The only tryptophan in the target, the nucleoside diphosphate kinase regulator from Hymenobacteraceae, sat on a strand between a proline-rich turn and a hydrophobic patch. A 69-residue minibinder laid its first helix across this site. Every structure and binding effect described here was predicted by computation, and none was measured.

Target sequence: MNTIYLTEKDYQRLLTLVQAQRHVNGTSSVEALGKELKRAKVVAPEEIPVDVITMNSTVRLKELKSKAEMIVTIVYPKEVDLPSRKISVLAPIGTAVLGCRVGDKIDWPLPQGTATYRVEELIYQPEAAGDFHL

Starting binder, the first incumbent: SFRMLVIIYSPGLAEPGTRAMFVELVRRNFSREQIREGLRVLERLMPKVGPEMREALRELHEQVARLLQ

This is the structural model for those sequences.
Amino acid sequence: MNTIYLTEKDYQRLLTLVQAQRHVNGTSSVEALGKELKRAKVVAPEEIPVDVITMNSTVRLKELKSKAEMIVTIVYPKEVDLPSRKISVLAPIGTAVLGCRVGDKIDWPLPQGTATYRVEELIYQPEAAGDFHL
Amino acid sequence: SFRMLVIIYSPGLAEPGTRAMFVELVRRNFSREQIREGLRVLERLMPKVGPEMREALRELHEQVARLLQ
């Protein structure tokens, strides 16, 4: 199942965000997010599969060769906070992981070569926790 | 950390818009000392990468260095 699931609230907010960012400066991340939105399945919060990365989700990623781990929370731009690991959905990592599922592998171009990260754990998904107002 | 930001933003570093996002995060969140350490990280990376990425890192280095001025 490679379907990307979003709540209606996040679908509309993300669509508005993409449209606004194209007016300022288009990046490949903004365009990639726009493409993902076109094929998203919009569902009620209770229908989001529990293993899908959604907005405000906290995810653990593991680089398969080095075993290094990275924990990030994917947030809207106004909520970015580096000390608490809240990274913009517009950052390359945000657009790459949004809609992924636990167990998915992501090829990640690093300056020195491509790494492979695996989604190890979805530590927090608002929808699964009943936090529908985020 | 500066290294984590490089990882997070790596795929887009050739794009000016992506570099601008990176630099703004550094401006808001890093001390002058941390910025100097970050510049050394970029300097160590440059000889280890291909020509296109090296140019992107050089541009990023200049933009980050301007924060110290």

The first round tried L45→V in the binder's third helix, and predicted affinity seemingly fell below the incumbent's. Leucine had rested against the target's Q112, whereas valine only grazed P111 and Q112, probably for lack of reach. The binder's S10 also lost its hydrogen bond to the backbone of target P109. Leucine stayed.

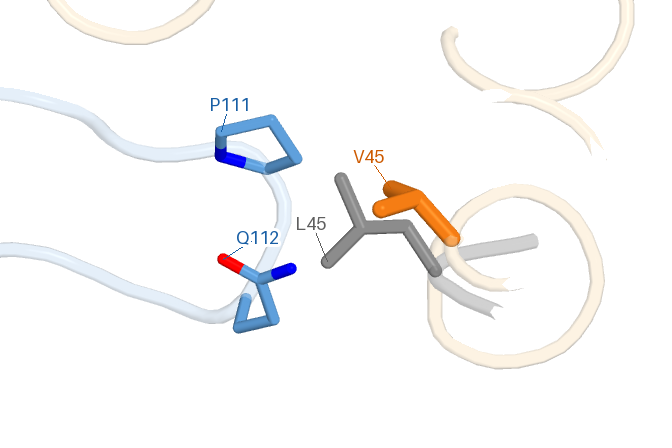
L45→V beside target P111 and Q112, with the old side chain in gray, the new one in orange and target residues in blue. The close-ups each come from a single predicted structure, whose polar contacts are dashed; the text follows the consensus of the predictions, so the two can differ.

With G12→Y present, the binder's modelled hold loosened greatly. Glycine, in the loop after the first helix, had just brushed the target's P92, and the tyrosine variant could not be placed reliably. The loop may have lacked room for a ring, or needed a backbone shape that glycine adopts easily.

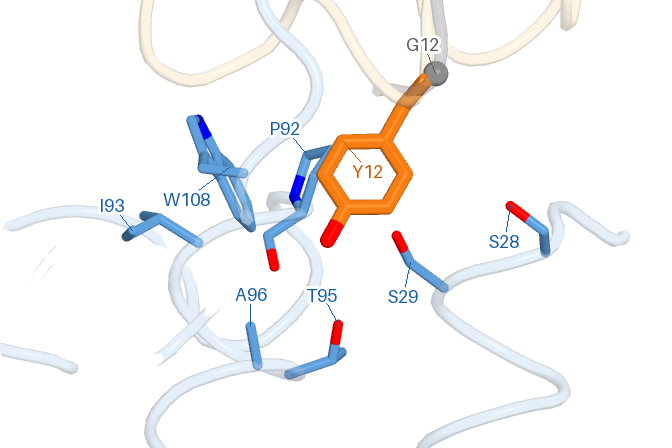
G12→Y laid onto the earlier design's pose, near target S28, P92, I93 and W108.

Carrying L25→Y in its second helix, the design was predicted to bind far more weakly than the incumbent. Leucine had leaned on the target's L82, but with tyrosine no convincing complex emerged. The longer, stiffer side chain plausibly crowded that target loop.

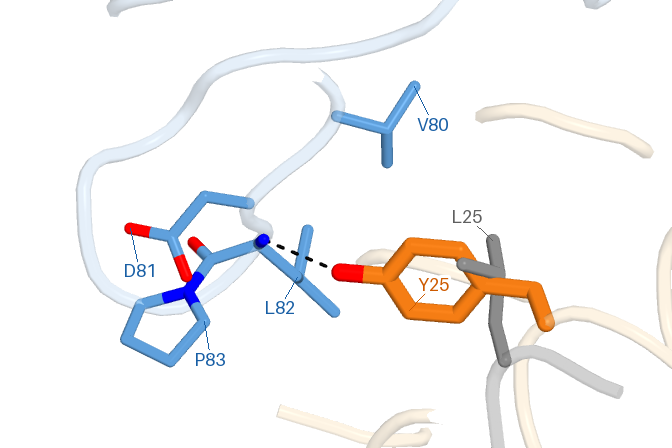
L25→Y beside target V80, D81, L82 and P83.

A smaller residue at the same position, L25→A, appeared to leave computed affinity about the same. Alanine hardly reached target L82, and the binder's S10 lost its bond to target P109. Meanwhile, binder N29 hydrogen-bonded to the L82 backbone, and binder I7 and T18 met target M70 and P92, respectively. These gains may have offset the losses, and the incumbent stood.

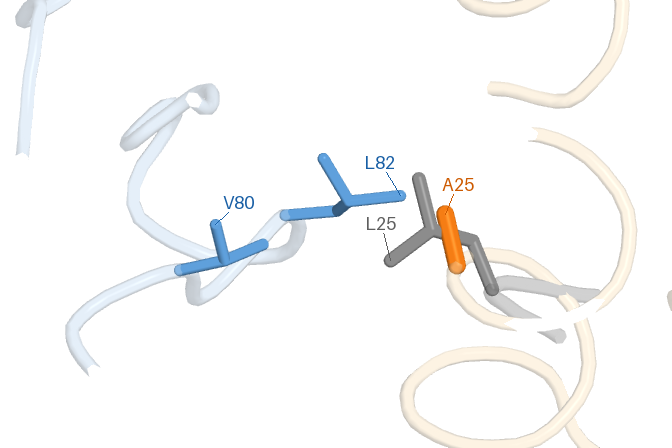
L25→A beside target V80 and L82.

With K48→Q in the third helix, the predicted grip held roughly steady. Lysine had lain against the target's Q112, and glutamine hydrogen-bonded to it instead. That looked like an even trade, as it often is where water competes for polar groups, and lysine was retained.

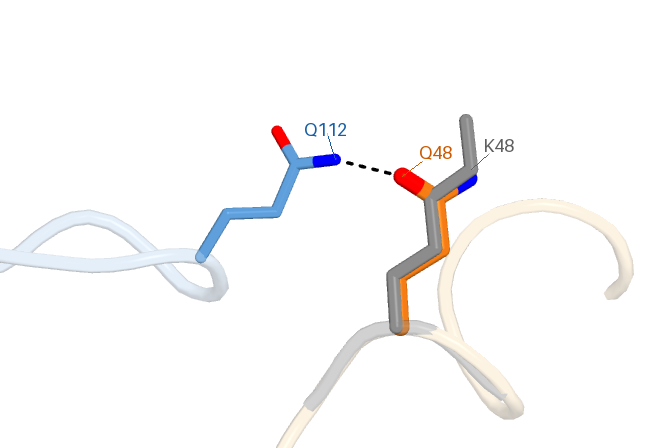
K48→Q beside target Q112.

Bearing M53→F in its fourth helix, the design was expected to bind much like the incumbent. Methionine had touched target P111, and the ring reached L110 as well, while binder T18 picked up target P92. Against that, binder K48 and V49 left target Q112, and the bond from binder S10 to target P109 disappeared. Contacts seemed merely redistributed, and the starting design remained in place.

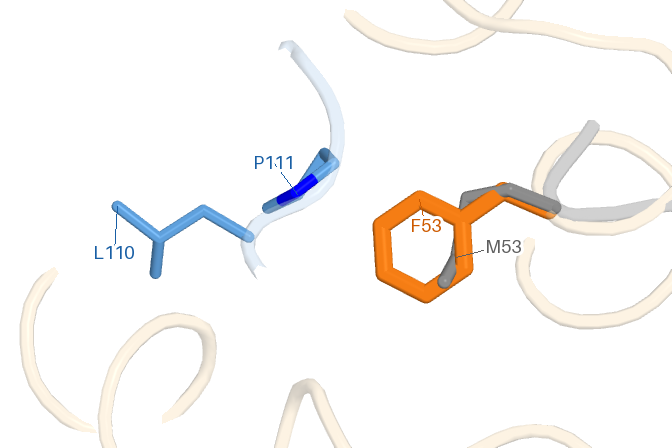
M53→F beside target L110 and P111.

Next came P11→K, just past the first helix, and its predicted affinity was higher than the incumbent's. Lysine kept proline's contacts with target W108 and P109 but gave up P92, which binder T18 now touched. The binder's S10 also gained a hydrogen bond to W108. Removing the proline ring may have let the neighbouring serine settle better, while lysine's methylenes still supplied packing. This variant became the incumbent.

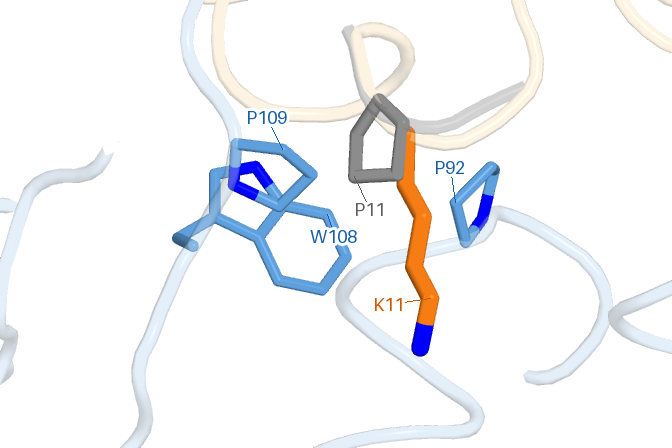
P11→K beside target P92, W108 and P109.

Once S10→V was introduced on that background, the computed hold slackened sharply. Serine had hydrogen-bonded to the target's W108 and P109 backbone while touching P111, and the valine variant had no trustworthy placement. Valine lacks the hydroxyl and adds a branch, so lost bonding and crowding were both plausible causes.

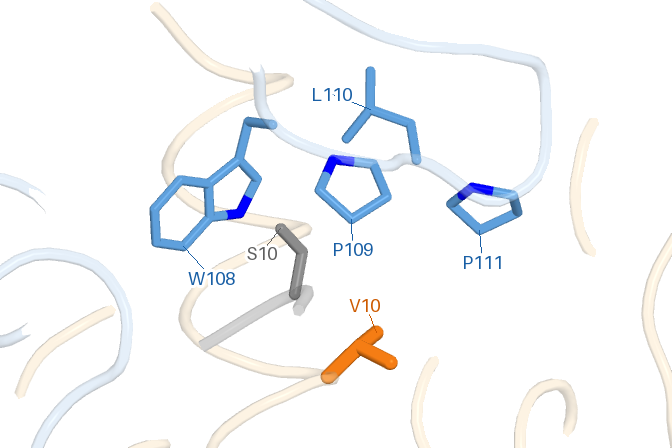
S10→V beside target W108, P109, L110 and P111.

With Y9→W in the first helix, the design was modelled as a far weaker binder. Tyrosine had covered the target's A91 and P92, an arrangement that suits a flat ring, but tryptophan yielded no dependable pose. Aromatic character alone was apparently not enough, and the indole may have been too broad.

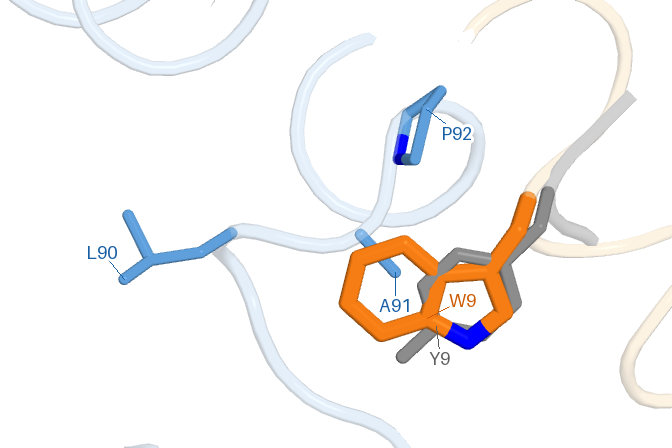
Y9→W beside target L90, A91 and P92.

For I8→T, one position earlier, predicted affinity came out far below the incumbent's. Isoleucine had nestled against target I87 and I93, with a main-chain hydrogen bond to the I93 backbone. The threonine variant could not be positioned with confidence. It kept the branching, but presumably left space unfilled and put a hydroxyl in a greasy patch.

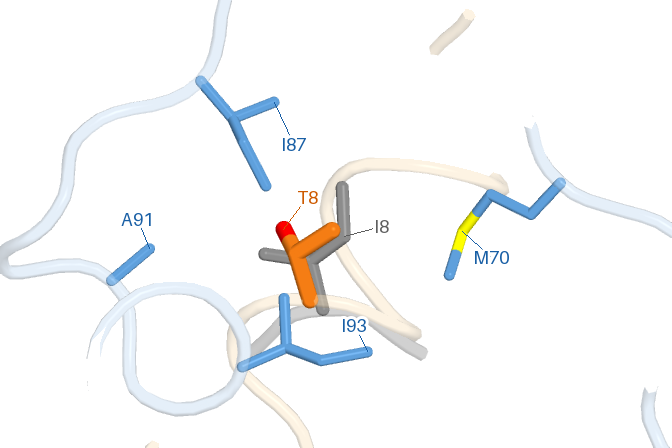
I8→T among target M70, I87, A91 and I93.

When N29→F was present in the second helix, the modelled hold tightened. Asparagine had touched only L82 on the target, whereas phenylalanine spread over V80, D81, L82 and P83. Binder L45 also gained target P111, although binder T18 and M21 let go of target P92 and L90. Broader coverage of the loop probably outweighed those losses, and F29 joined K11 in the incumbent.

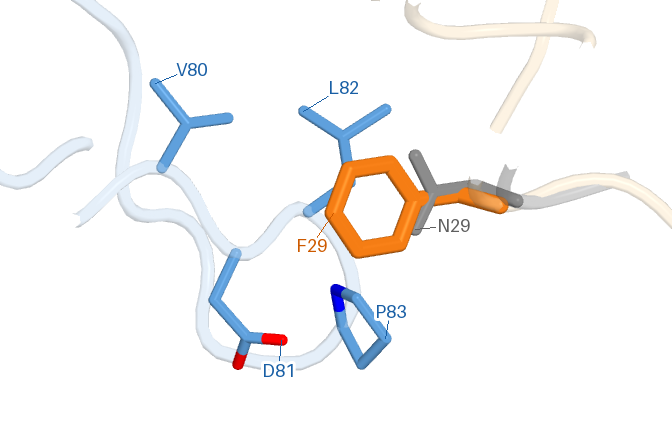
N29→F beside target V80, D81, L82 and P83.

Carrying V49→A in the loop after its third helix, the design was predicted to bind more strongly than the incumbent. Valine had contacted target P111 and Q112, and alanine kept only P111. Binder L57 came onto P111 too, while binder S10 lost its packing there and binder L45 left Q112. The smaller side chain may have let the helices close more comfortably around the target's proline. A49 was carried forward.

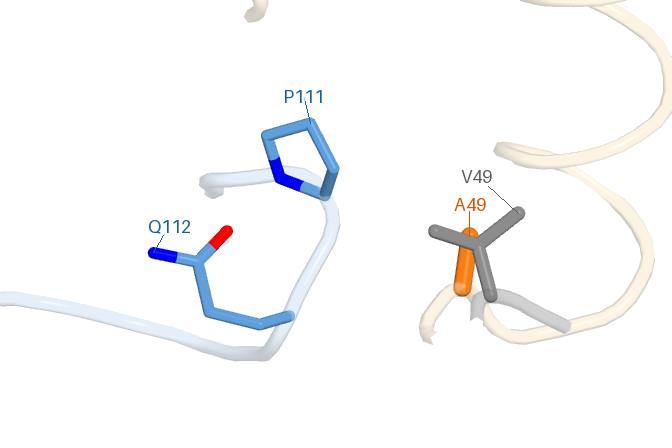
V49→A beside target P111 and Q112.

The I8→L variant's computed affinity was far lower than that of the new incumbent. Isoleucine had been lodged against target M70, I87 and I93, with its backbone bonded to I93. Leucine ended up on target P77 and V80 in a shifted pose, and binder M4 and V6 lost target M70 and P111, respectively. Since the two side chains are isomers, shape was the likely issue.

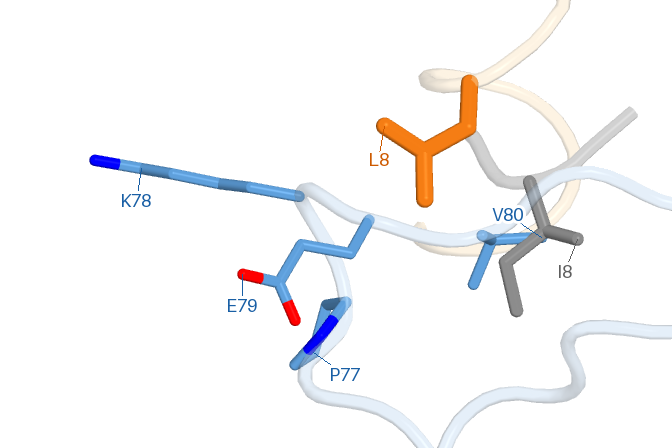
I8→L with the old binder laid onto the new pose, near target P77, K78, E79 and V80.

With L45→I in place, the expected hold was essentially unchanged. Both side chains rested on target P111, although binder V6 lost its contact with that proline. This position seemed less particular about branching, and leucine was kept.

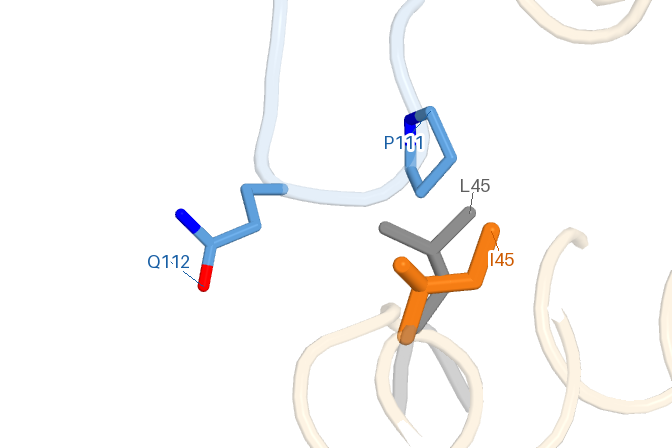
L45→I beside target P111 and Q112.

Bearing I8→M, the design was predicted to be a far weaker binder. In place of isoleucine's fit against target M70, I87 and I93, there was no credible binding mode. Together with threonine and leucine, flexible methionine suggested that the patch needed both isoleucine's hydrophobic bulk and its branch close to the backbone.

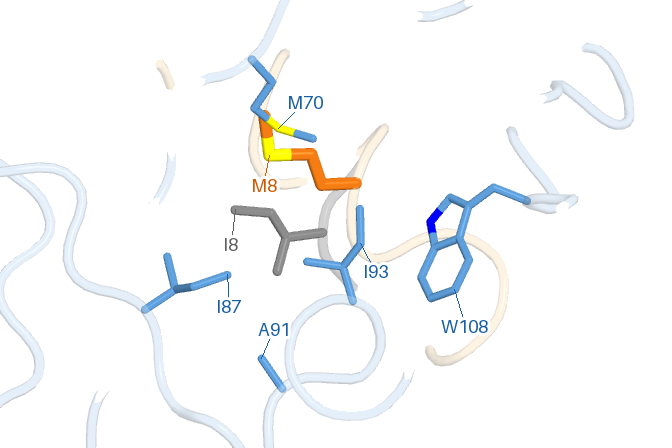
I8→M laid onto the earlier design's pose, among target M70, I87, A91, I93 and W108.

The K11→R mutation seemingly left modelled affinity where it was. Arginine preserved lysine's packing on target W108 and P109 and added a hydrogen bond to the target's P92 backbone. The cost of desolvating and ordering the side chain may have cancelled that gain, and lysine stayed.

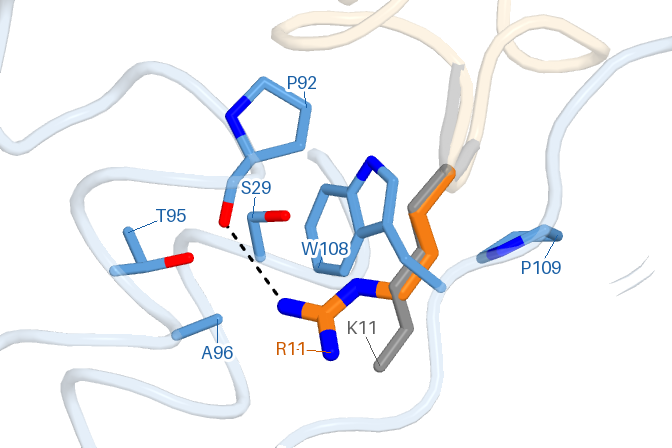
K11→R near target P92, W108 and P109.

With E15→N in the loop before the second helix, the predicted hold remained about the same. Glutamate had lain against target T27 and S28, hydrogen-bonding to the serine's side chain and backbone, whereas asparagine merely skimmed T27. The contacts did not explain why this loss cost so little. The incumbent was retained.

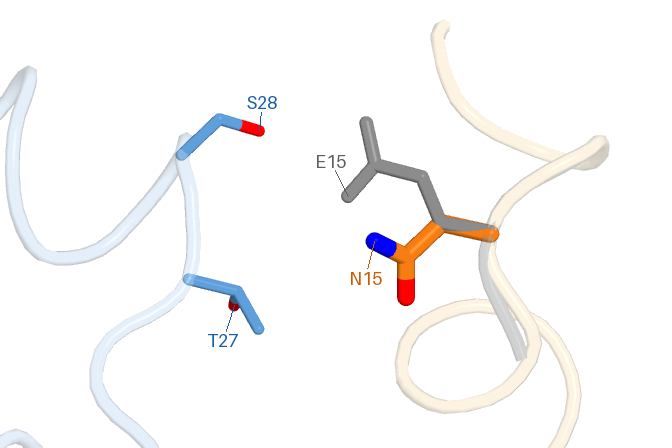
E15→N beside target T27 and S28.

The best design overall combined P11→K, N29→F and V49→A. It was predicted to bind far better than the start, and its interface was modelled with confidence.

Final binder: SFRMLVIIYSKGLAEPGTRAMFVELVRRFFSREQIREGLRVLERLMPKAGPEMREALRELHEQVARLLQ

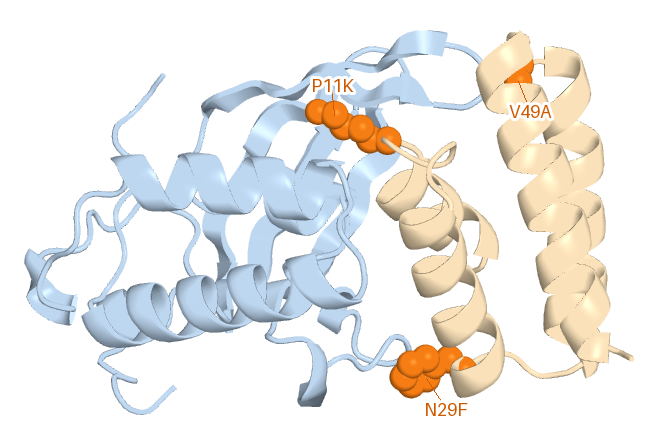
The whole final complex, with the target in pale blue, the binder in pale orange and binder side chains K11, F29 and A49 as orange spheres.

The predictions favored an interface built around the end of the binder's first helix: I8 against target M70, I87 and I93, Y9 over target A91 and P92, and a small, polar S10 hydrogen-bonded to target W108 and P109. Just beyond it, they preferred lysine to proline at binder position 11, with arginine doing about as well as lysine, and glycine to tyrosine at 12. On the flanks, they favored phenylalanine at binder position 29 across the target's loop from V80 to P83, and a small alanine at 49, which gathered around target P111 with binder L45, M53 and L57.

Binder positions 15 and 48 tolerated the polar alternatives tried, and an extra hydrogen bond was no guarantee of improvement. The changes to avoid were even conservative replacements of binder I8, tryptophan at 9, valine at 10 or 45, and tyrosine at 12 or 25.